Nanobody substitutions against the RNase H domain of Rv2228c

The target was the RNase H type-1 domain of the bifunctional protein Rv2228c from Mycobacterium tuberculosis.

Target sequence: MKVVIEADGGSRGNPGPAGYGAVVWTADHSTVLAESKQAIGRATNNVAEYRGLIAGLDDAVKLGATEAAVLMDSKLVVEQMSGRWKVKHPDLLKLYVQAQALASQFRRINYEWVPRARNTYADRLANDAMDAAAQSAAA

Starting nanobody (VHH), numbered sequentially along the chain: QWQLVESGGGLVQAGGSLRLSCTASGFSISNNNFGWYRQTAGNEREWVAFITVDDTAAYADSVKGRFTISRDNAKNTVYLQMNSLKPEDTAVYYCATNRYVGSTAESYWGQGTPVTVSS

Backbone model:
């Protein structure tokens, strides 16, 4: 089974109240098969982006997907996961290894950068999670 | 043609040790990440350990402190040292890597090597 994975993450303040969103679609990008969002406490934008990717990959593996196209509006994550950029920061390296371990379970996987305007579903989930994190922090 | 062959599995008593080998042919391991995975009958494949091209390693919580992944580029081989083995470590162990073709990663798996840990 082939799927499309959209993922996004961010924080209010970088670092700050953070969250992620991920959605798994059918191969034709028409039907939602699974979605995840979660507040993750205080984190940077890049940490939240990787947490979203990990959630999307995990959801797709649990669905029995064997092929995936991953769409994200983070150039850094896309380039690192595609093997073109090295992972330098220790905090990202742990997340990168977790993401790669999940990605290895797919027979084929690719990562594609998209502009934010073409990642609106995952962006909405991530913003919902960030807003929930900010409300909890203020309380 | 990329090929991975696992070896070193067998029967061992609880508390014992085994070293698994994953020998690659058709490519050099020096530019590839490698993972070890295991599968028990009737269950999904479980991630065990992962090593990057830069020799950074990560482990599943169930094996931390007991298992060590390493590589020897000169022998074109990745290892899994398994110490303090438990009956729940009984599984078929697989190594895997990705081949990058442009922006696409394709996975390659060995045939597996069975490990049985008796109480």
């Amino acid at each position: 089974m082939k799927v499309v994975i959209e993922a996004d993450g961010g924080s209010r303040g970088n670092p700050g109240p953070a969250g992620y969103g991920a959605v798994v679609w059918t191969a034709d990008h028409s039907t939602v098969l699974a979605e995840s969002k979660q507040a993750i406490g205080r984190a940077t934008n890049n940490v939240a982006e990787y947490r979203g990717l990990i959630a999307g990959l995990d959801d797709a593996v649990k669905l029995g997907a064997t092929e995936a196209a991953v769409l994200m509006d983070s150039k850094l994550v896309v380039e690192q996961m595609s093997g073109r950029w090295k992972v330098k920061h220790p905090d990202l390296l742990k997340l990168y290894v977790q993401a790669q371990a999940l990605a290895s379970q797919f027979r084929r996987i690719n990562y594609e950068w998209v502009p934010r305007a073409r990642n609106t579903y995952a962006d909405r989930l991530a913003n919902d999670a960030m807003d929930a994190a900010a409300q909890s922090a203020a309380a | 043609q990329w090929q991975l062959v696992e070896s070193g599995g067998g029967l061992v008593q609880a508390g014992g040790s085994l070293r698994l080998s994953c020998t690659a042919s058709g490519f050099s391991i020096s530019n590839n990440n490698f993972g070890w995975y295991r599968q028990t009958a009737g269950n999904e494949r479980e991630w065990v350990a992962f090593i990057t091209v830069d020799d950074t390693a990560a482990y599943a919580d169930s094996v931390k402190g007991r298992f060590t992944i390493s590589r020897d580029n000169a022998k074109n081989t990745v290892y899994l040292q398994m110490n303090s083995l438990k009956p729940e470590d009984t599984a078929v162990y697989y190594c895997a890597t990705n081949r990058y073709v442009g922006s696409t990663a394709e996975s390659y798996w060995g045939q597996g090597t069975p490990v049985t840990v008796s109480s």

Every structure and binding effect described here was predicted by computation, not measured.

1. The first trial made S103T in CDR3, where the serine only grazed target S82, R84, I109, N110 and Y111. Predicted binding was essentially unchanged, and the starting design remained the current lead. The threonine brushed the same residues except S82, and binder S107 gained a hydrogen bond to the backbone of target R107. The added methyl group apparently found little to rest against.

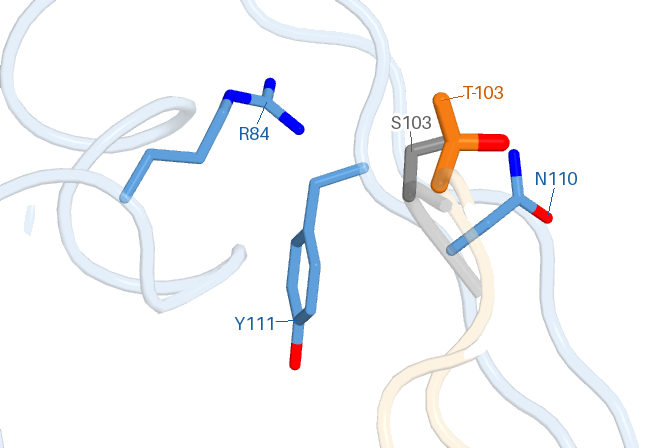
S103T is shown with target R84, N110 and Y111, with the old side chain in gray, the new one in orange and target residues in blue. In every panel, a dashed line is a polar contact in that particular model; only those that persist from model to model count as bonds in the text.

2. T104I replaced a CDR3 threonine that lay in light contact with target R108, I109 and N110. Predicted binding stayed about level, so the substitution was not kept. The isoleucine packed against target R108, while binder Y100 lost its hydrogen bond to target Q100. The gain and the loss may have offset each other.

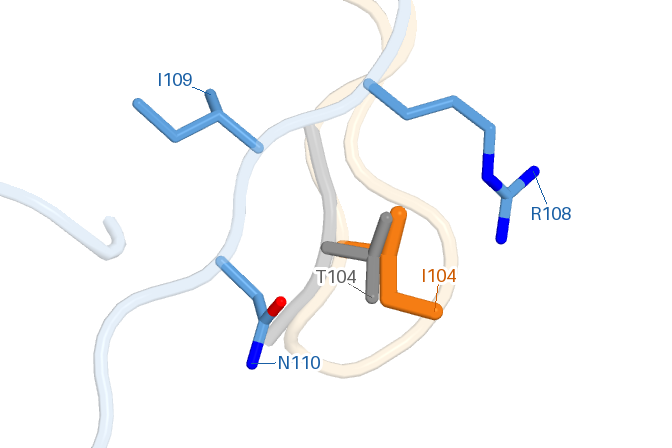
T104I is shown beside target R108, I109 and N110.

3. This trial paired T56S in CDR2 with N98T in CDR3. T56 had rested on target L93, and N98 had grazed target Q100 and S104. The pair made no appreciable difference to predicted binding and was set aside. The serine still packed on L93, suggesting that this contact did not need the methyl group, and T98 brushed S104. Binder A105 gained packing on target I109 and binder S107 a hydrogen bond to the target S104 backbone, but binder E106 lost its salt bridge to target R108.

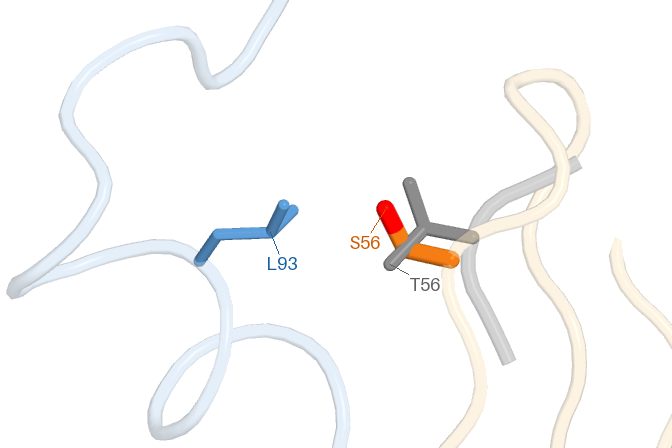
T56S is shown next to target L93.

4. T104E put a negative charge in place of the CDR3 threonine that skimmed target R108, I109 and N110. It was predicted to impair binding and was dropped. The glutamate lay against R108 and N110 without forming a salt bridge, and binder Y37 gained a hydrogen bond to target S104. These added contacts did not explain the loss, although partly burying an unpaired charge may have been costly.

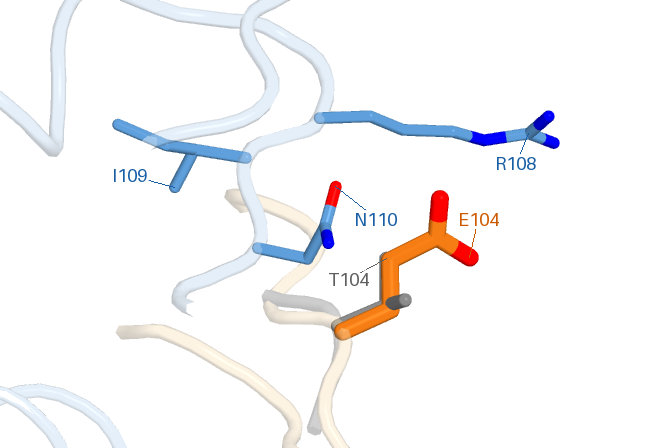
T104E is shown with target R108, I109 and N110.

5. A105R introduced a long, positively charged side chain into CDR3, where the alanine made a backbone-to-backbone hydrogen bond with target strand residue I109. Predicted binding was greatly reduced, and the alanine stayed. The nanobody could no longer be placed reliably on the target, so no new contacts could be assigned. One possibility is that a charged group was hard to accommodate where the two backbones met.

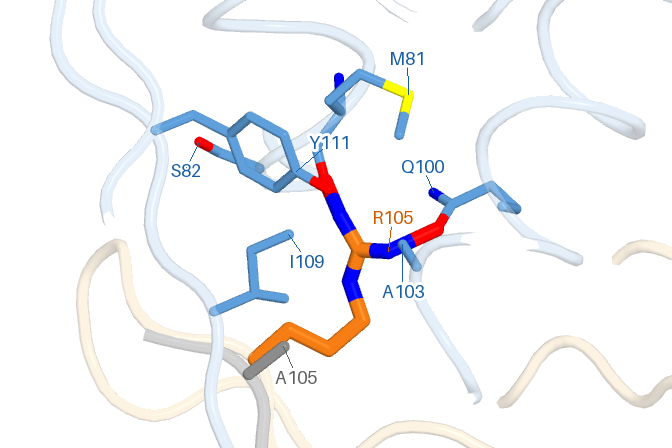
A105R is shown among target M81, S82, Q100, A103, I109 and Y111.

6. E106N removed the charge from a CDR3 glutamate that lay along target R108 and formed a salt bridge with it. Predicted binding was about the same, and the current lead stood. The asparagine hydrogen-bonded to R108, which suggested that a neutral polar partner could serve this arginine about as well as an acidic one.

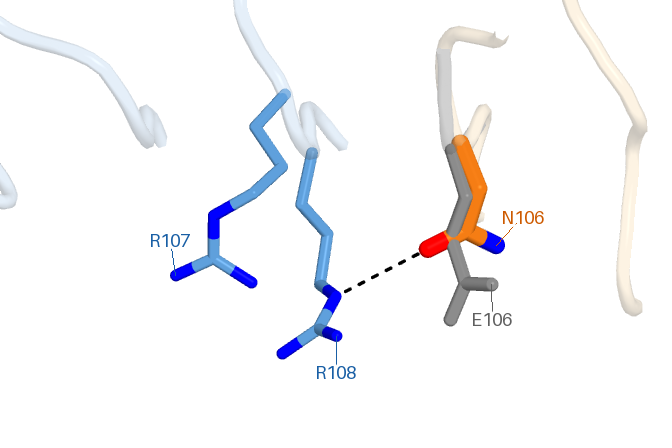
E106N is shown beside target R107 and R108.

7. F50Q, T52Y and T56Y were made together in CDR2. F50 had packed against target helix residues V97, Q100 and A101, T52 had grazed target Y96 and V97, and T56 had rested on target L93. The combination was predicted to impair binding severely and was discarded. No reliable bound arrangement emerged. Losing the phenyl ring's nonpolar cover or crowding the helix with tyrosines could have been responsible, but the trial did not separate these effects.

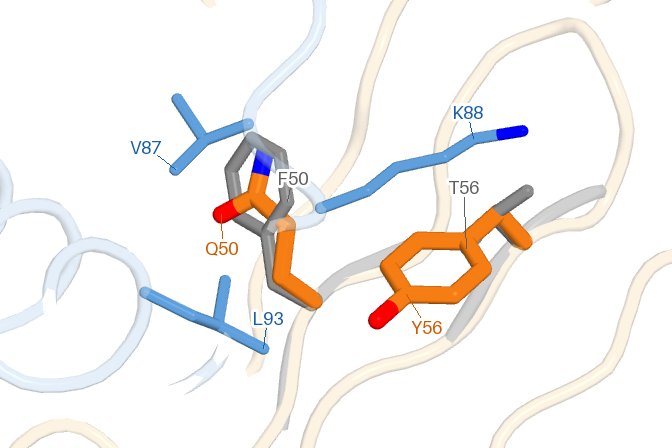
F50Q and T56Y are shown with target V87, K88 and L93, with the old binder laid onto the new pose.

8. A105S added a hydroxyl to the CDR3 alanine whose backbone paired with target I109. Predicted binding hardly moved, and the serine was not adopted. The backbone hydrogen bond survived, and binder N98 gained a hydrogen bond to target S104. A small, uncharged side chain seemed to preserve the pairing while adding no contact of its own.

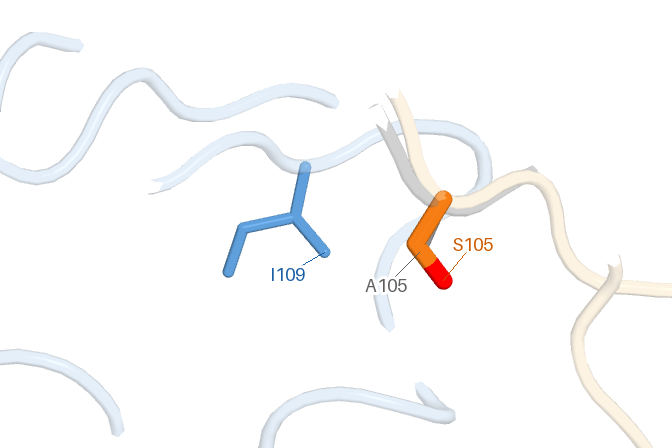
A105S is shown next to target I109.

9. This trial combined T56A in CDR2 with N98T and A105W in CDR3. T56 had packed on target L93, N98 had brushed target Q100 and S104, and A105 had held target I109 through its backbone. Predicted binding was greatly improved, and this design became the current lead. The tryptophan kept the backbone bond, packed against target S82, I109 and Y111, and hydrogen-bonded to the backbone of target M81. A56 still rested on L93, and T98 now packed on S104. Binder Y100 exchanged its contacts with target S82 and Q100 for a hydrogen bond to target R84. The indole, with its broad face and NH donor, plausibly bridged the target's helix and strand, although this trial alone could not divide the credit among the substitutions.

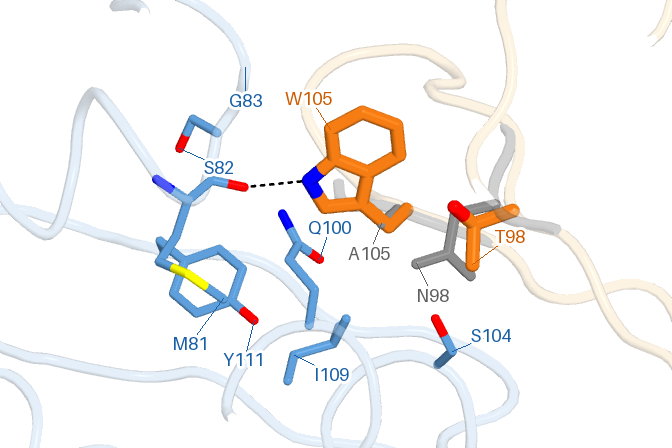
A105W and N98T are shown with target M81, S82, G83, Q100, S104, I109 and Y111.

10. A56D, Y100P and W105A were applied together. A56 had sat against target L93, Y100 had hydrogen-bonded to target R84, and W105 had engaged target M81, S82, I109 and Y111. Predicted binding was reduced, and none was kept. D56 still packed on L93, P100 only grazed S82, and A105 retained just the backbone bond to I109. Contacts shifted elsewhere too, including a salt bridge gained between binder D54 and target K86. Loss of the aromatic contacts was a plausible cause, but a rigid proline or a charge beside leucine could also have contributed.

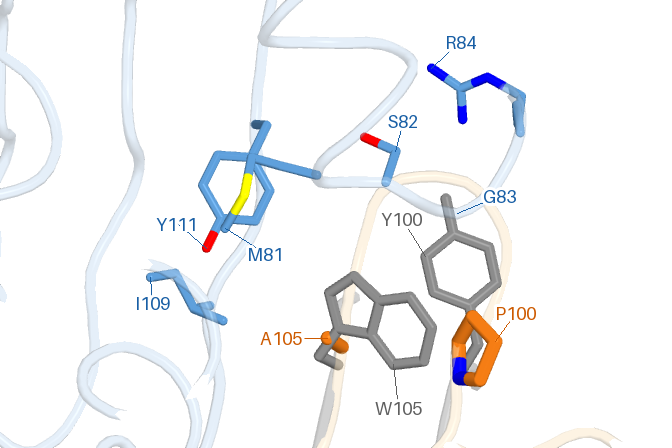
W105A and Y100P are shown with target M81, S82, G83, R84, I109 and Y111.

11. W105Y exchanged one aromatic residue for another in CDR3. The tryptophan had packed on target S82, I109 and Y111 and bonded to the backbones of target M81 and I109. The substitution was predicted to impair binding strongly, so W105 stayed. The tyrosine kept the I109 backbone bond, lay against M81 and S82, and hydrogen-bonded to the backbones of target S82 and G83, but no longer packed on I109 or Y111. Binder Y37 swapped its hydrogen bond to target A101 for one to target S104, and binder F50 lost its packing on A101. In this design, tyrosine seemed to cover the strand less well and to alter how the nanobody sat on the helix.

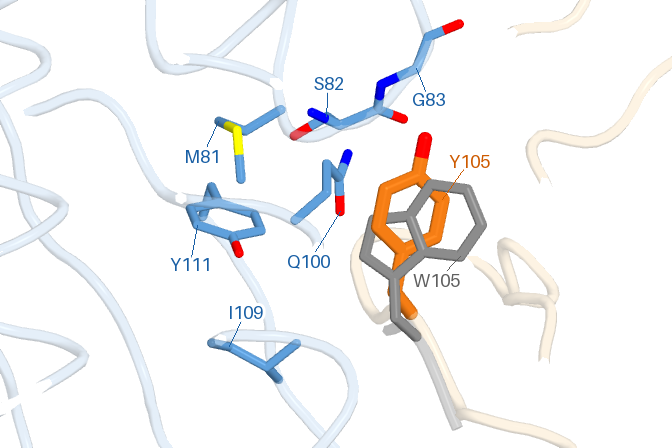
W105Y is shown among target M81, S82, G83, Q100, I109 and Y111.

12. A57T in CDR2 was paired with V101R in CDR3. A57 had lightly touched target V97, whereas V101 had no consistent target contact. Predicted binding was effectively unchanged, and the current lead was retained. T57 still only brushed V97, and R101 found no lasting partner, so both positions appeared peripheral. Elsewhere, binder E44 packed on target K62 and binder T52 on target V97, while binder K64 came near the like-charged target K94.

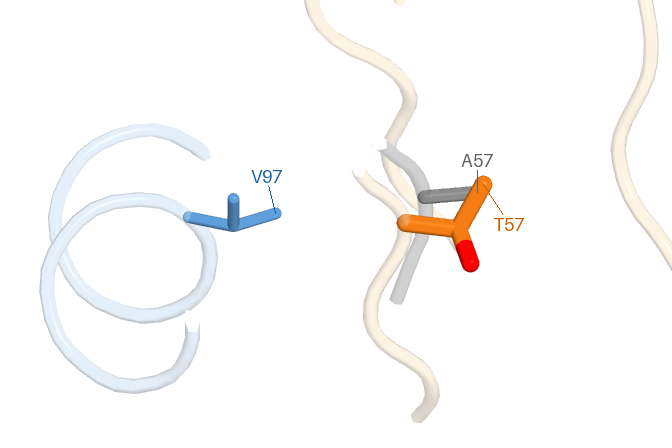
A57T is shown beside target V97.

13. This trial made N33L in CDR1 and W105F in CDR3. N33 had grazed target Y96 and Q100, while the W105 side chain had bonded to the target M81 backbone and rested on target S82, I109 and Y111. Predicted binding was sharply reduced, and both were rejected. The complex was too uncertain for contacts to be read. Phenylalanine is smaller than tryptophan and lacks its side-chain hydrogen-bond donor, which may have mattered, but N33L could also have been responsible.

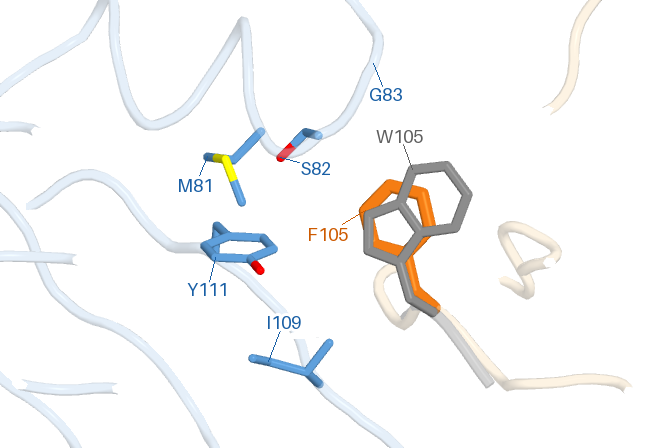
W105F is shown with target M81, S82, G83, I109 and Y111.

14. N33L was next combined with T98L in CDR3. N33 had made only glancing contact with target Y96 and Q100, and T98 had packed on target S104. The pair was predicted to impair binding greatly and was not carried forward. L33 packed on Q100, and L98 on target A103 and S104, while binder Y37 lost its packing on target Q105 and hydrogen-bonded to S104. Contacts were mostly gained, so they did not readily explain the result. Both designs containing L33 fared badly, which cast suspicion on it, but it was never tested alone.

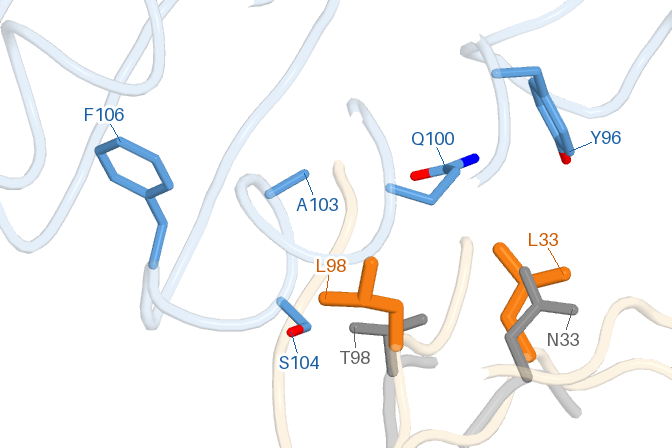
T98L and N33L are shown with target Y96, Q100, A103, S104 and F106.

15. T52V replaced a hydroxyl with a methyl group in CDR2, where the threonine had just reached target Y96 and V97. It was predicted to improve binding, and this design became the current lead. The valine packed on both residues, and binder F50 gained packing on target S104. Because valine and threonine have nearly the same shape, the benefit probably came from presenting a fully nonpolar side chain to this hydrophobic part of the helix.

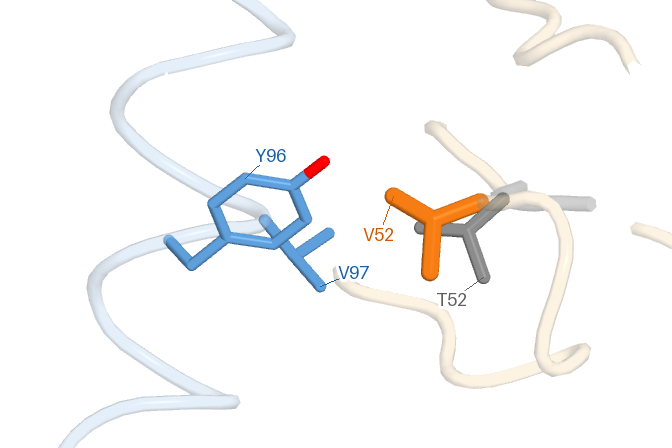
T52V is shown beside target Y96 and V97.

16. Y100L and W105Y were made together in CDR3. Y100 had hydrogen-bonded to target R84, and W105 had contacted target M81, S82, I109 and Y111. Predicted binding was roughly unchanged, so the current lead stayed. L100 had no persistent target contact. Y105 kept the I109 backbone bond, hydrogen-bonded to the backbones of target S82 and G83, and packed on S82 and Y111. The contrast with trial 11 suggested that the effect of tyrosine depended on its surroundings. Reaching Y111 may have helped, but either L100 or the V52 now present could have made the difference.

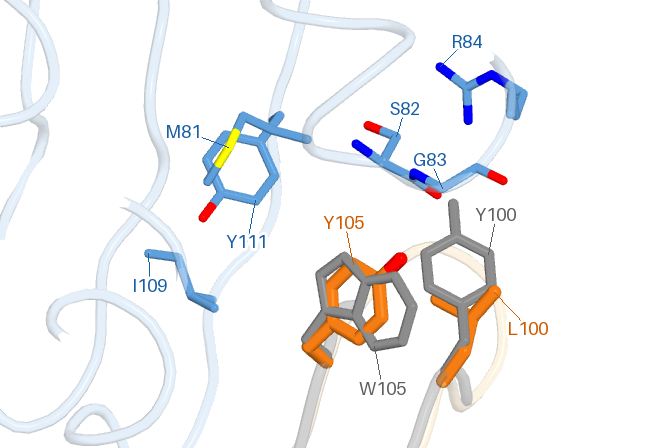
W105Y and Y100L are shown with target M81, S82, G83, R84, I109 and Y111.

17. S103D and W105D placed two aspartates in CDR3. S103 had brushed target N110, while W105 had spanned target M81, S82, I109 and Y111. Predicted binding was reduced by a large margin, and neither was kept. D103 formed a salt bridge with target R84, but D105 held only the backbone bond to I109. Binder Y100 moved from R84 onto target S82 and G83, and binder F50 and T98 lost their packing on target S104, with T98 hydrogen-bonding to it instead. The salt bridge apparently could not compensate for the lost packing, though neither substitution was isolated.

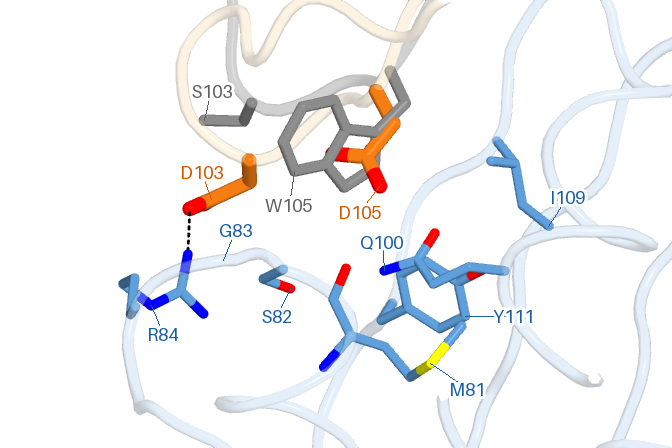
W105D and S103D are shown with target M81, S82, G83, R84, Q100, I109 and Y111.

18. D54S in CDR2 was paired with S103T in CDR3. In the current lead, D54 only grazed target K86 and V87, and S103 lightly touched target N110. Predicted binding was improved, and both substitutions were carried forward. S54 made no consistent target contact, and T103 still only brushed N110, so the contacts did not explain the gain. S103T alone had been neutral in trial 1, which hinted at a role for D54S, but that test used a different parent design.

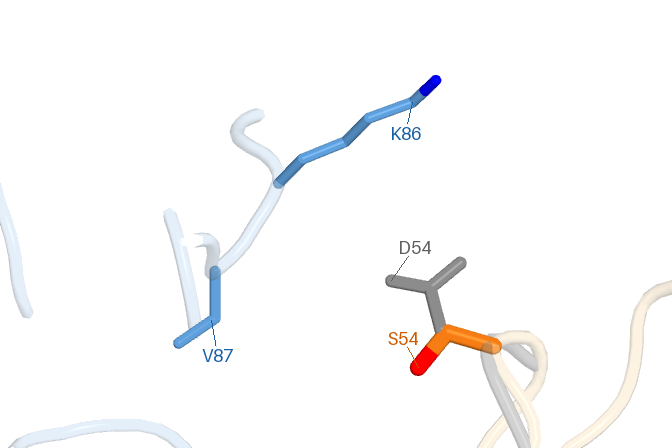
D54S is shown with target K86 and V87.

The best design overall came from trial 18 and carried T52V, D54S, T56A, N98T, S103T and A105W. Its predicted binding was greatly improved over the start, and its interface was modelled with confidence.

Final sequence: QWQLVESGGGLVQAGGSLRLSCTASGFSISNNNFGWYRQTAGNEREWVAFIVVSDAAAYADSVKGRFTISRDNAKNTVYLQMNSLKPEDTAVYYCATTRYVGTTWESYWGQGTPVTVSS

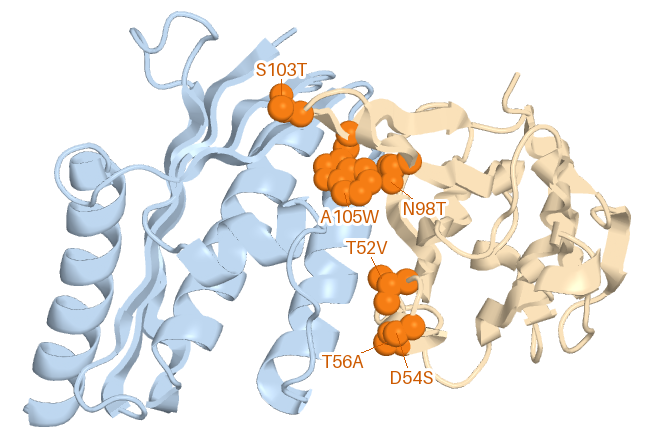
The whole final complex is shown with the target in pale blue, the binder in pale orange and the side chains that differ from the start as orange spheres.

The predictions favored a binder that paired CDR3 with the target's strand and covered the neighboring helix. Binder positions 105 and 107 made backbone hydrogen bonds to target I109 and R107, respectively. Tryptophan was the best-supported side chain at 105, reaching target M81, S82, I109 and Y111, while tyrosine matched it in only one of two settings. At binder position 106, either glutamate or asparagine suited target R108.

Along the helix from target L93 to Q105, the favored surface was largely nonpolar. It combined the binder's aromatic Y37, W47, F50 and W109 with its compact V52, A56, A58 and T98, although only V52 among these was tested by a single substitution. Small, neutral polar residues at binder positions 54 and 103 were favored as a pair, and the starting salt bridge to target K86 appeared dispensable.

The predictions argued against arginine at binder position 105 and glutamate at 104. Less certainly, because they were tried only in combinations, they also disfavored aspartate or phenylalanine at 105, leucines at 33 and 98, aspartate at 56 with proline at 100, and replacing F50 while adding bulky residues at 52 and 56.